The target is arsenate reductase from Planctomycetaceae.

Target sequence: MATTVNWYYHRKNCNTCKKMEAFLEDQEANVKELTIANKVRYDGEKALELAQAASKVYIAKGKKLYAFDMKKDSPSDDELLKHMLGPHGNLRAPVVVKGKTLFVGFLEEEFTELF

Starting nanobody, numbered sequentially along the chain: QVQLVESGGGLVQAGGSLRLSCAASGFTFEIVSMAWYRQAPGKEREWVAAIYRRNGNTRYADSVKGRFTISRDNAKNTVYLQMNSLKPEDTAVYYCNVTEVDEDFTLTDYWGQGTQVTVSA

Predicted structure:
Amino acid sequence: MATTVNWYYHRKNCNTCKKMEAFLEDQEANVKELTIANKVRYDGEKALELAQAASKVYIAKGKKLYAFDMKKDSPSDDELLKHMLGPHGNLRAPVVVKGKTLFVGFLEEEFTELF
Amino acid sequence: QVQLVESGGGLVQAGGSLRLSCAASGFTFEIVSMAWYRQAPGKEREWVAAIYRRNGNTRYADSVKGRFTISRDNAKNTVYLQMNSLKPEDTAVYYCNVTEVDEDFTLTDYWGQGTQVTVSA
């Protein structure tokens, strides 16, 4: 059964994005929509719209995985943005949407379990 | 078809109040957020306030925090902006913005035609 990725937000010349890309190839993912982060930047308000549209949000930051259930115990907006945004205040890459689940960053073992 | 109808703009003296309304209809999919933006002459459109449907959270630009209150009536798909302690710098065309998400996780923004708010000194 083919794995569908609704949206993939990719930054060229980004090591984490290269790892996500290889992971998506290993999953034989069918990517419906691709956005190149080098050309399209999203601010915190857009990041919150994405998180609010999702049912689950997983954010890899360093070696840590942050997990948020948007339907039950939704985190504060500031907590989401703390983990979703880079140092310049724009949405980090990579980002993947699979079904209603938003994945930000990349941790191979953790995302293999969750994907 | 999607329709956004703003109302409530007008002329008011500094220190006064106005309440903007935006009635939204014609959406097929889930509304994610409802928001207000504004644009003064010669300036870029700027975000003012937002309310998120799923959790009801509200957010405000620093320039209006404590003076403006965003709220909504989910049964009517209507968003309101209560504007108190108005200042001449609040003078702008105010735009309603609604964001919809479809079954494929595509987010689409819809914009109203705008309503003029003028605050005299």

Every structure and every effect on binding described here is a computer prediction, and none has been measured.

What do E30Y and N55S do to the starting design, our first reference? The binder's Glu30, in CDR1, has no consistent contact with the target, while Asn55, in CDR2, only grazes target Gln52, Ser74 and Asp77.

Prediction: The mutant is expected to be a much weaker binder, and no reliable bound pose emerges. The sparse contacts of the old residues do not explain so large a loss, and either mutation could be responsible.

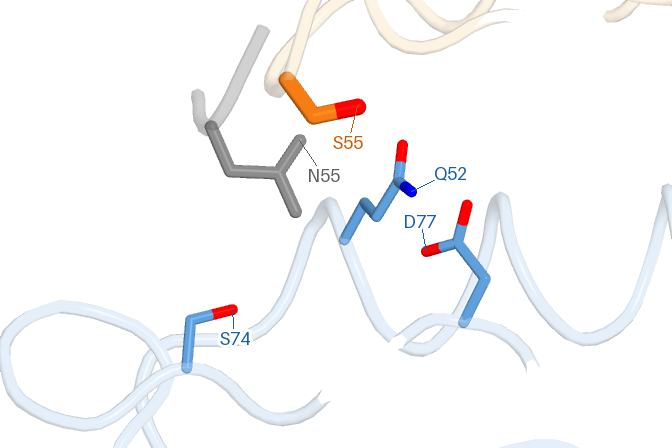
N55S beside target Gln52, Ser74 and Asp77, with the old side chain in gray, the new one in orange and target residues in blue. Dashes in these pictures mark polar contacts in a single prediction; only those that persist from model to model count as bonds in the text.

How about V32S with F105Y? The binder's Val32, in CDR1, rests against target Glu49, Gln52 and Ala53. Its Phe105, in CDR3, lies against target Asn6, Ala53, Ala54 and Val97.

Prediction: This pair is predicted to bind far worse, with no confidently placed complex. Each mutation brings a hydroxyl to a spot held by a nonpolar side chain. Burying a hydroxyl without a hydrogen-bond partner is costly, which could be the trouble at either site.

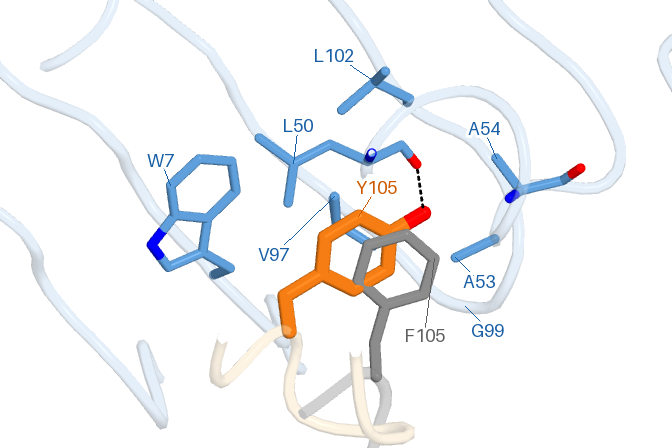
F105Y among target residues including Leu50, Ala53, Ala54 and Val97.

What if V32F is paired with L107V? The binder's Val32 meets the target helix at Glu49, Gln52 and Ala53, and its Leu107, in CDR3, touches Glu49 and Leu50 on the same helix.

Prediction: A much weaker binder is expected, and its position on the target is uncertain. Both sites stay hydrophobic, so shape is the likelier problem: phenylalanine may crowd the helix, or the shorter valine may fail to reach it.

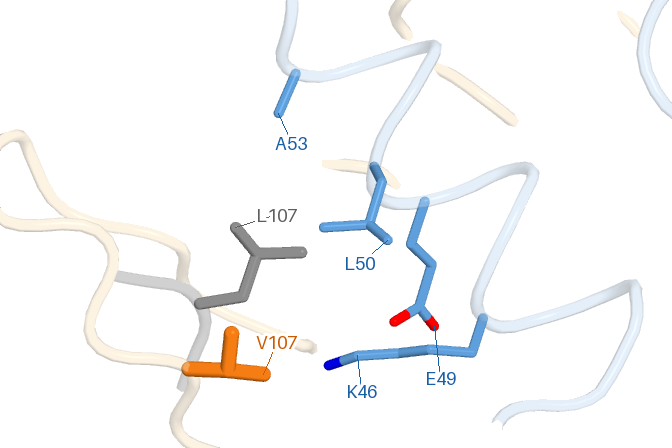
L107V laid onto the reference pose, with target Lys46, Glu49, Leu50 and Ala53.

What does F105V do alone? It replaces the binder's aromatic ring against target Asn6, Ala53, Ala54 and Val97 with a small branched side chain.

Prediction: The mutant is predicted to bind much worse and finds no convincing pose. Being hydrophobic is apparently not enough here. The target's small alanines probably leave a space that phenylalanine fills and valine cannot.

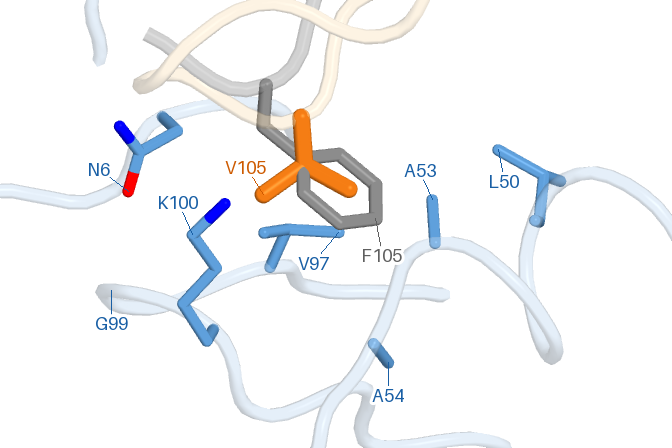
F105V laid onto the reference pose, near target Asn6, Ala53, Ala54 and Val97.

What happens with R54V and D104G? The binder's Arg54, in CDR2, hydrogen-bonds to the backbone of target Gln52 and Ala54. Its Asp104, in CDR3, makes a backbone hydrogen bond to target Asn6 and a salt bridge with Lys32.

Prediction: This is expected to be a far weaker binder, with no dependable complex to inspect. Valine's side chain cannot donate hydrogen bonds, while glycine removes a charge and may loosen the loop. Any of these could contribute.

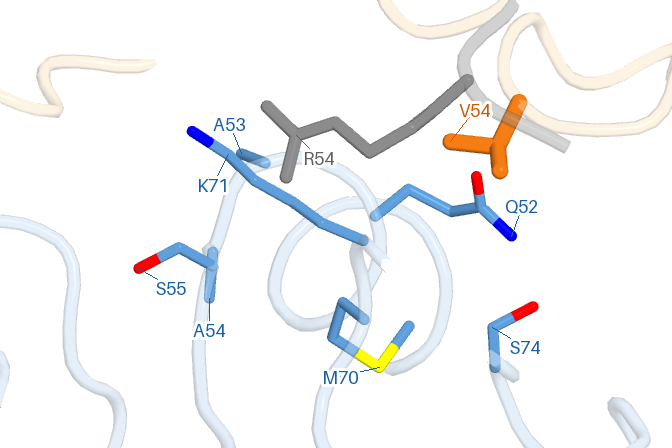
R54V near target Gln52, Ala54, Met70 and Lys71.

How do N55H and R59H fare together? The binder's Asn55 only brushes the target, whereas its CDR2 neighbor Arg59 forms salt bridges with target Glu45, Asp77 and Asp78 and leans on Leu48.

Prediction: The pair is predicted to bind far worse, and no pose can be trusted. Histidine is shorter than arginine and mostly uncharged at neutral pH, so it probably serves this acidic patch poorly, though N55H may share the blame.

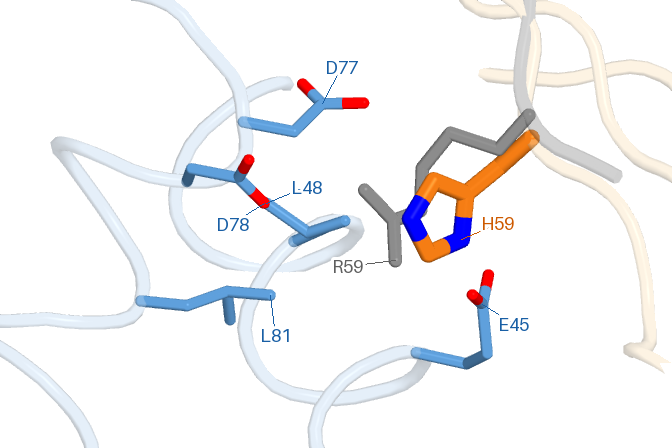
R59H with target Glu45, Leu48, Asp77, Asp78 and Leu81.

What about R59E with D102V? The binder's Arg59 pairs with target Glu45, Asp77 and Asp78, while its Asp102, in CDR3, makes only glancing contact with target Lys100.

Prediction: The expected result is a much weaker binder without a clear docking position. Glutamate would put a negative charge among the target's carboxylates, making repulsion a likely cause. The effect of D102V cannot be separated out.

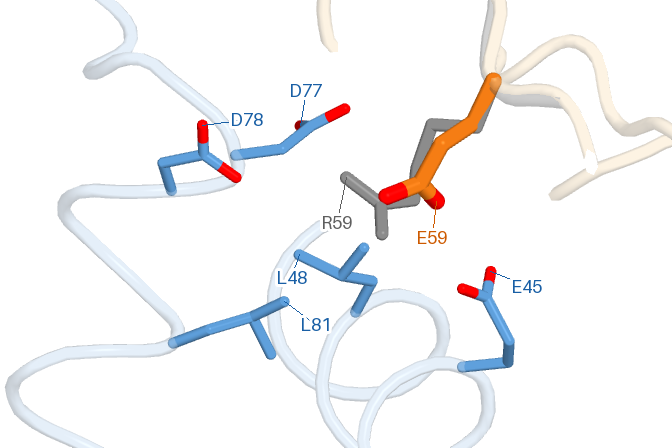
R59E laid onto the reference pose, near target Glu45, Asp77 and Asp78.

What comes of R53V? The binder's Arg53 sits in CDR2 between Tyr52 and Arg54, which both touch the target, but has no lasting contact itself.

Prediction: The mutant is predicted to bind better, and R53V is carried into the new reference. Valine makes no steady contact either, so the contacts do not explain the gain. An indirect effect on the loop's shape is one possibility.

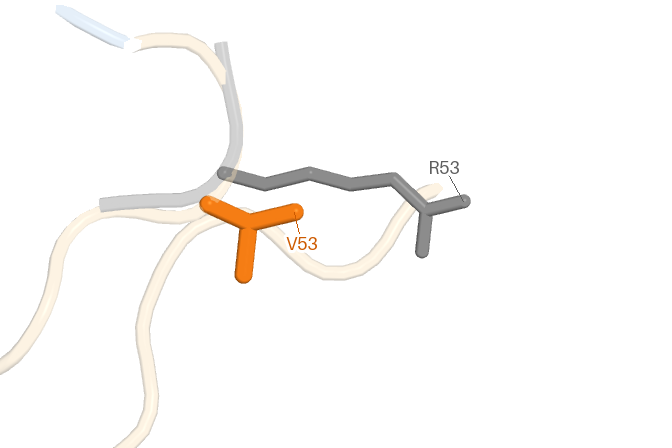
R53V, with no target residue close enough to be drawn.

How does this reference respond to R59H with F105Y? The binder's Arg59 still bridges to target Glu45, Asp77 and Asp78, and its Phe105 sits against target Ala53, Ala54 and Val97.

Prediction: A far weaker binder is expected, with no well-defined complex. Each mutation has already appeared in a losing pair, though neither has been isolated. Lost charge at the acidic patch and added polarity at the hydrophobic one are both plausible causes.

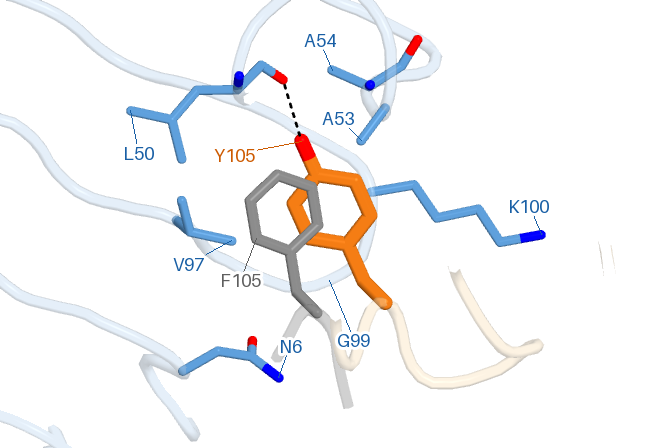
F105Y near target Ala53, Ala54, Val97 and Lys100.

What is the effect of L107F? The binder's Leu107 lies along the target helix at Glu49 and Leu50.

Prediction: This mutant is predicted to bind much worse and cannot be placed with confidence. A broad, rigid ring may not fit where leucine does. The earlier loss with valine also fits a narrow size preference, although that mutant carried a second change.

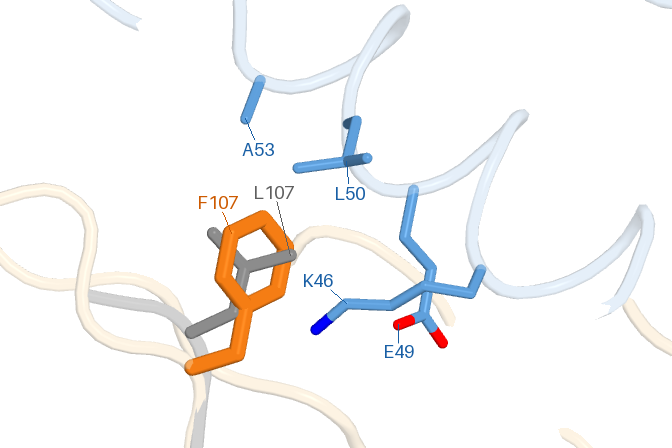
L107F beside target Lys46, Glu49, Leu50 and Ala53.

What follows from T99V and T106I, both in CDR3? The binder's Thr99 presses against target Glu49 and hydrogen-bonds to it, while Thr106 has no regular partner on the target.

Prediction: The mutant is expected to be a stronger binder, and both mutations join the reference. Val99 only skims target Glu49, and Ile106 makes no steady contact. Hydrogen bonds also disappear from binder Ser33 to target Glu49, binder Tyr52 to target Glu45, and binder Arg54 to the backbone of target Ala53. These losses do not account for a gain, and neither mutation can be credited alone.

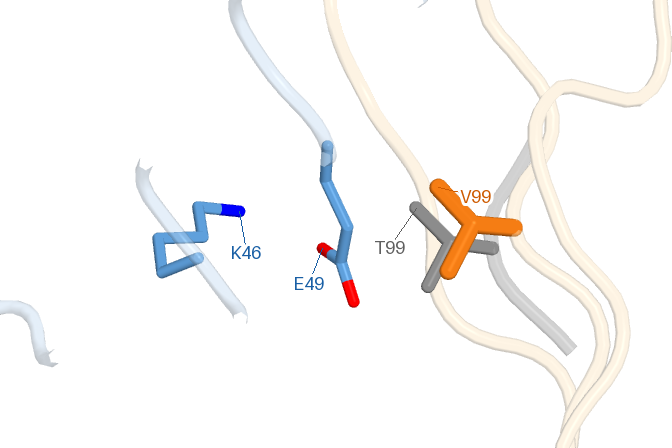
T99V with target Lys46 and Glu49.

What does S33N change? The binder's Ser33, in CDR1, now makes only faint contact with target Glu49.

Prediction: It is predicted to bind better and becomes the reference. Asn33 hydrogen-bonds to target Glu49, probably because its amide reaches farther than serine's hydroxyl. Binder Tyr52 gains a hydrogen bond to that glutamate's backbone, and binder Asp102 gains a backbone hydrogen bond to target Lys100, while binder Leu107 loses contact with target Leu50.

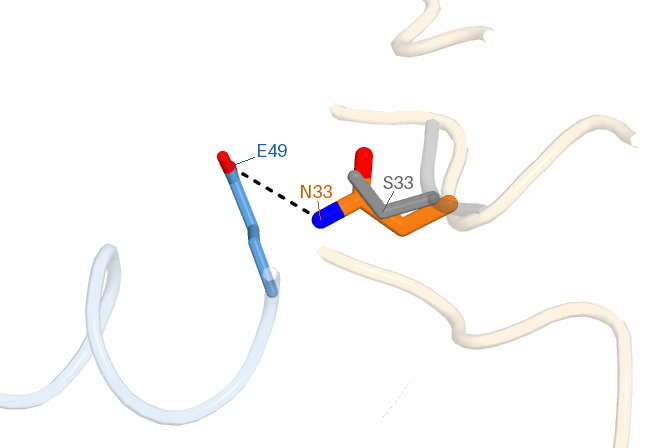
S33N next to target Glu49.

Where do Y52I and F105W lead? The binder's Tyr52 covers target Leu48, Glu49 and Gln52 and hydrogen-bonds to the Glu49 backbone. Its Phe105 touches target Ala53, Ala54, Val97 and Lys100.

Prediction: The pair is expected to make a much weaker binder. Ile52 keeps only target Gln52. Trp105 reaches target Trp7 and Leu50 but leaves Lys100, which also loses its bond from binder Asp102. Tyrosine's fit to the helix may be missed, or the larger ring may displace CDR3.

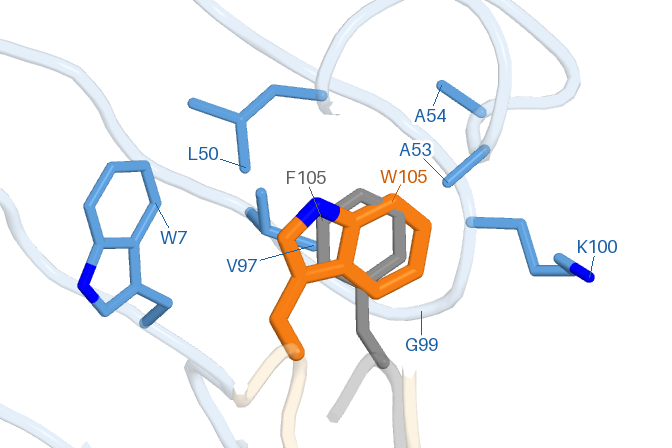
F105W among target Trp7, Leu50, Ala53, Ala54, Val97 and Lys100.

How does R54N play out? The binder's Arg54 hydrogen-bonds to the backbone of target Gln52 and Ala54, at the end of the helix, and rests against Lys71.

Prediction: The mutant is predicted to bind far worse, and the pose shifts. Asn54 merely brushes target Ser74, and binder Val32 comes off the helix. New hydrogen bonds from binder Asn33 to target Gln52 and binder Tyr37 to target Lys46 do not compensate. Arginine's reach and charge probably anchor CDR2 on the exposed carbonyls at the helix end, which valine could not do either.

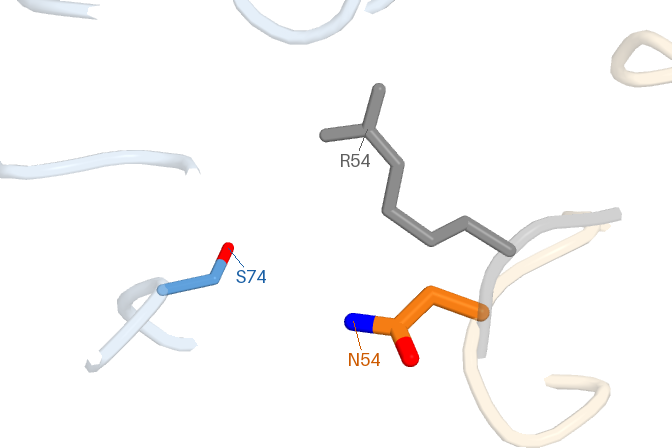
R54N near target Ser74, with the old binder laid onto the new pose.

What if Y52H accompanies R59E? The binder's Tyr52 lies across target Leu48, Glu49 and Gln52, while its Arg59 now forms salt bridges with target Glu45 and Asp77 and contacts Leu48.

Prediction: A much weaker binder is expected, with no credible pose. Charge repulsion at position 59 is again a likely factor, and histidine's smaller ring may also cover the helix less well.

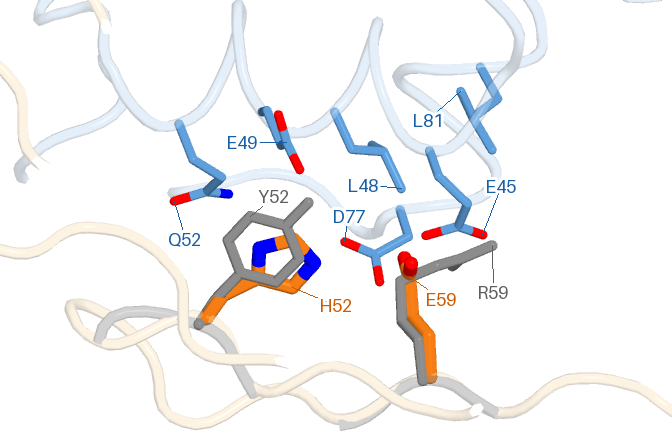
Y52H and R59E laid onto the reference pose, with target Glu45, Leu48, Glu49, Gln52 and Asp77.

What does R59L do by itself? The binder's Arg59 offers both packing against target Glu45, Leu48 and Asp77 and a charge to pair with the acids.

Prediction: This mutant is predicted to bind much worse. Leu59 touches only target Glu45, and the salt bridges are gone. So are the hydrogen bonds from binder Asn33 and Tyr52 to target Glu49, and from binder Asp102 to target Lys100, suggesting that arginine steadies the wider interface.

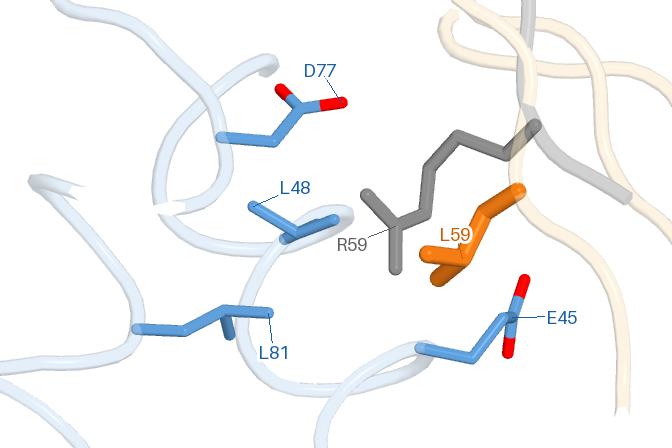
R59L with target Glu45, Leu48, Asp77 and Leu81.

And R59M? Methionine is unbranched and flexible, closer in shape to the binder arginine that spans target Glu45, Leu48 and Asp77, but uncharged.

Prediction: It too is expected to be a far weaker binder. Met59 contacts only target Glu45, and binder Tyr52 loses its bond to the target Glu49 backbone. Every replacement tried here is consistent with a need for positive charge on a long side chain.

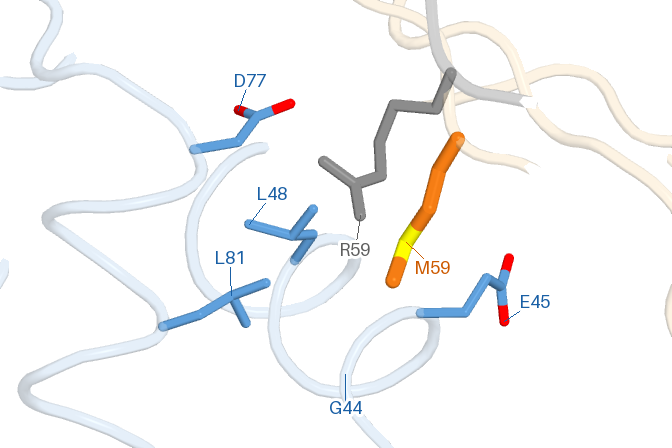
R59M near target Glu45, Leu48, Asp77 and Leu81.

What happens when N33S and V99T restore the starting residues at these sites? The binder's Asn33 hydrogen-bonds to target Glu49, which its Val99 hardly reaches.

Prediction: The mutant is predicted to bind far worse. Ser33 and Thr99 both hydrogen-bond to target Glu49, but binder Tyr52 switches from that residue's backbone to target Glu45. Binder Asp102 loses its bond to target Lys100, and binder Leu107 leaves target Ala53. How the whole binder sits may matter more than extra bonding to one glutamate.

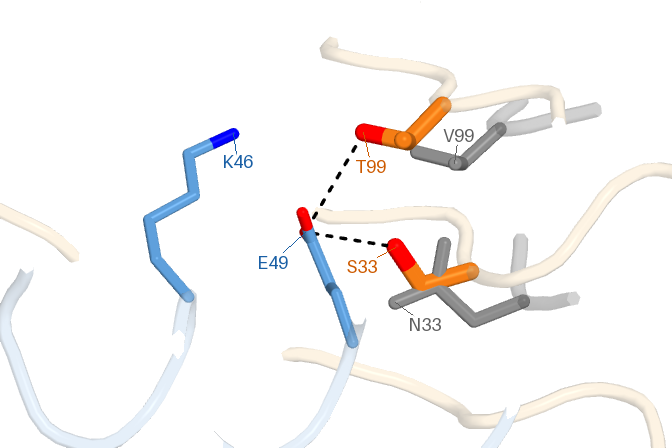
N33S and V99T with target Lys46 and Glu49.

The best design overall carries R53V, T99V, T106I and S33N. It is predicted to bind far better than the starting nanobody, with a confidently modelled interface.

Final sequence: QVQLVESGGGLVQAGGSLRLSCAASGFTFEIVNMAWYRQAPGKEREWVAAIYVRNGNTRYADSVKGRFTISRDNAKNTVYLQMNSLKPEDTAVYYCNVVEVDEDFILTDYWGQGTQVTVSA

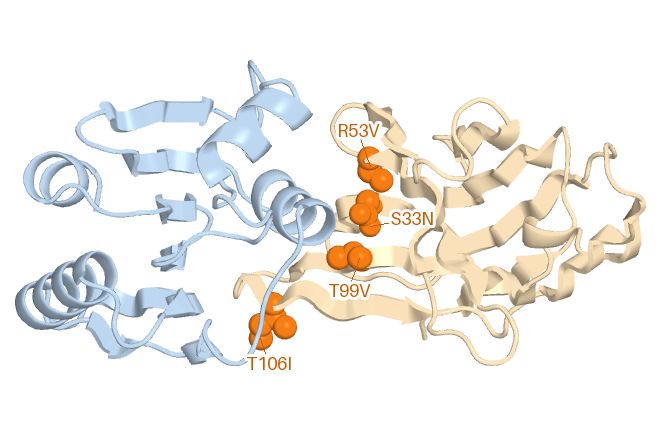
The whole final complex, with the target in pale blue, the binder in pale orange and the side chains that differ from the start as orange spheres.

So what does this target want from a binder? The predictions favor long, positive side chains in CDR2: Arg59 for the acidic patch at target Glu45 and Asp77, and Arg54 for the backbone at target Gln52 and Ala54. In CDR3 they favor closely fitted hydrophobic residues, with Phe105 over target Ala53, Ala54 and Val97 and Leu107 along the helix. The binder's Val32, Tyr52 and Asp104 also look worth keeping, though they were changed only in pairs.

Near target Glu49, the preferred binder combination is a hydrogen-bonding Asn33 with a nonpolar Val99, which arrived together with Ile106. Val53 is favored despite having no steady contact. The changes to avoid in the binder are removing or reversing the charge at 59, shortening 54, shrinking 105 and putting a ring at 107. Tyrosine and tryptophan at 105 appear only in losing pairs, so phenylalanine remains the best-supported choice there.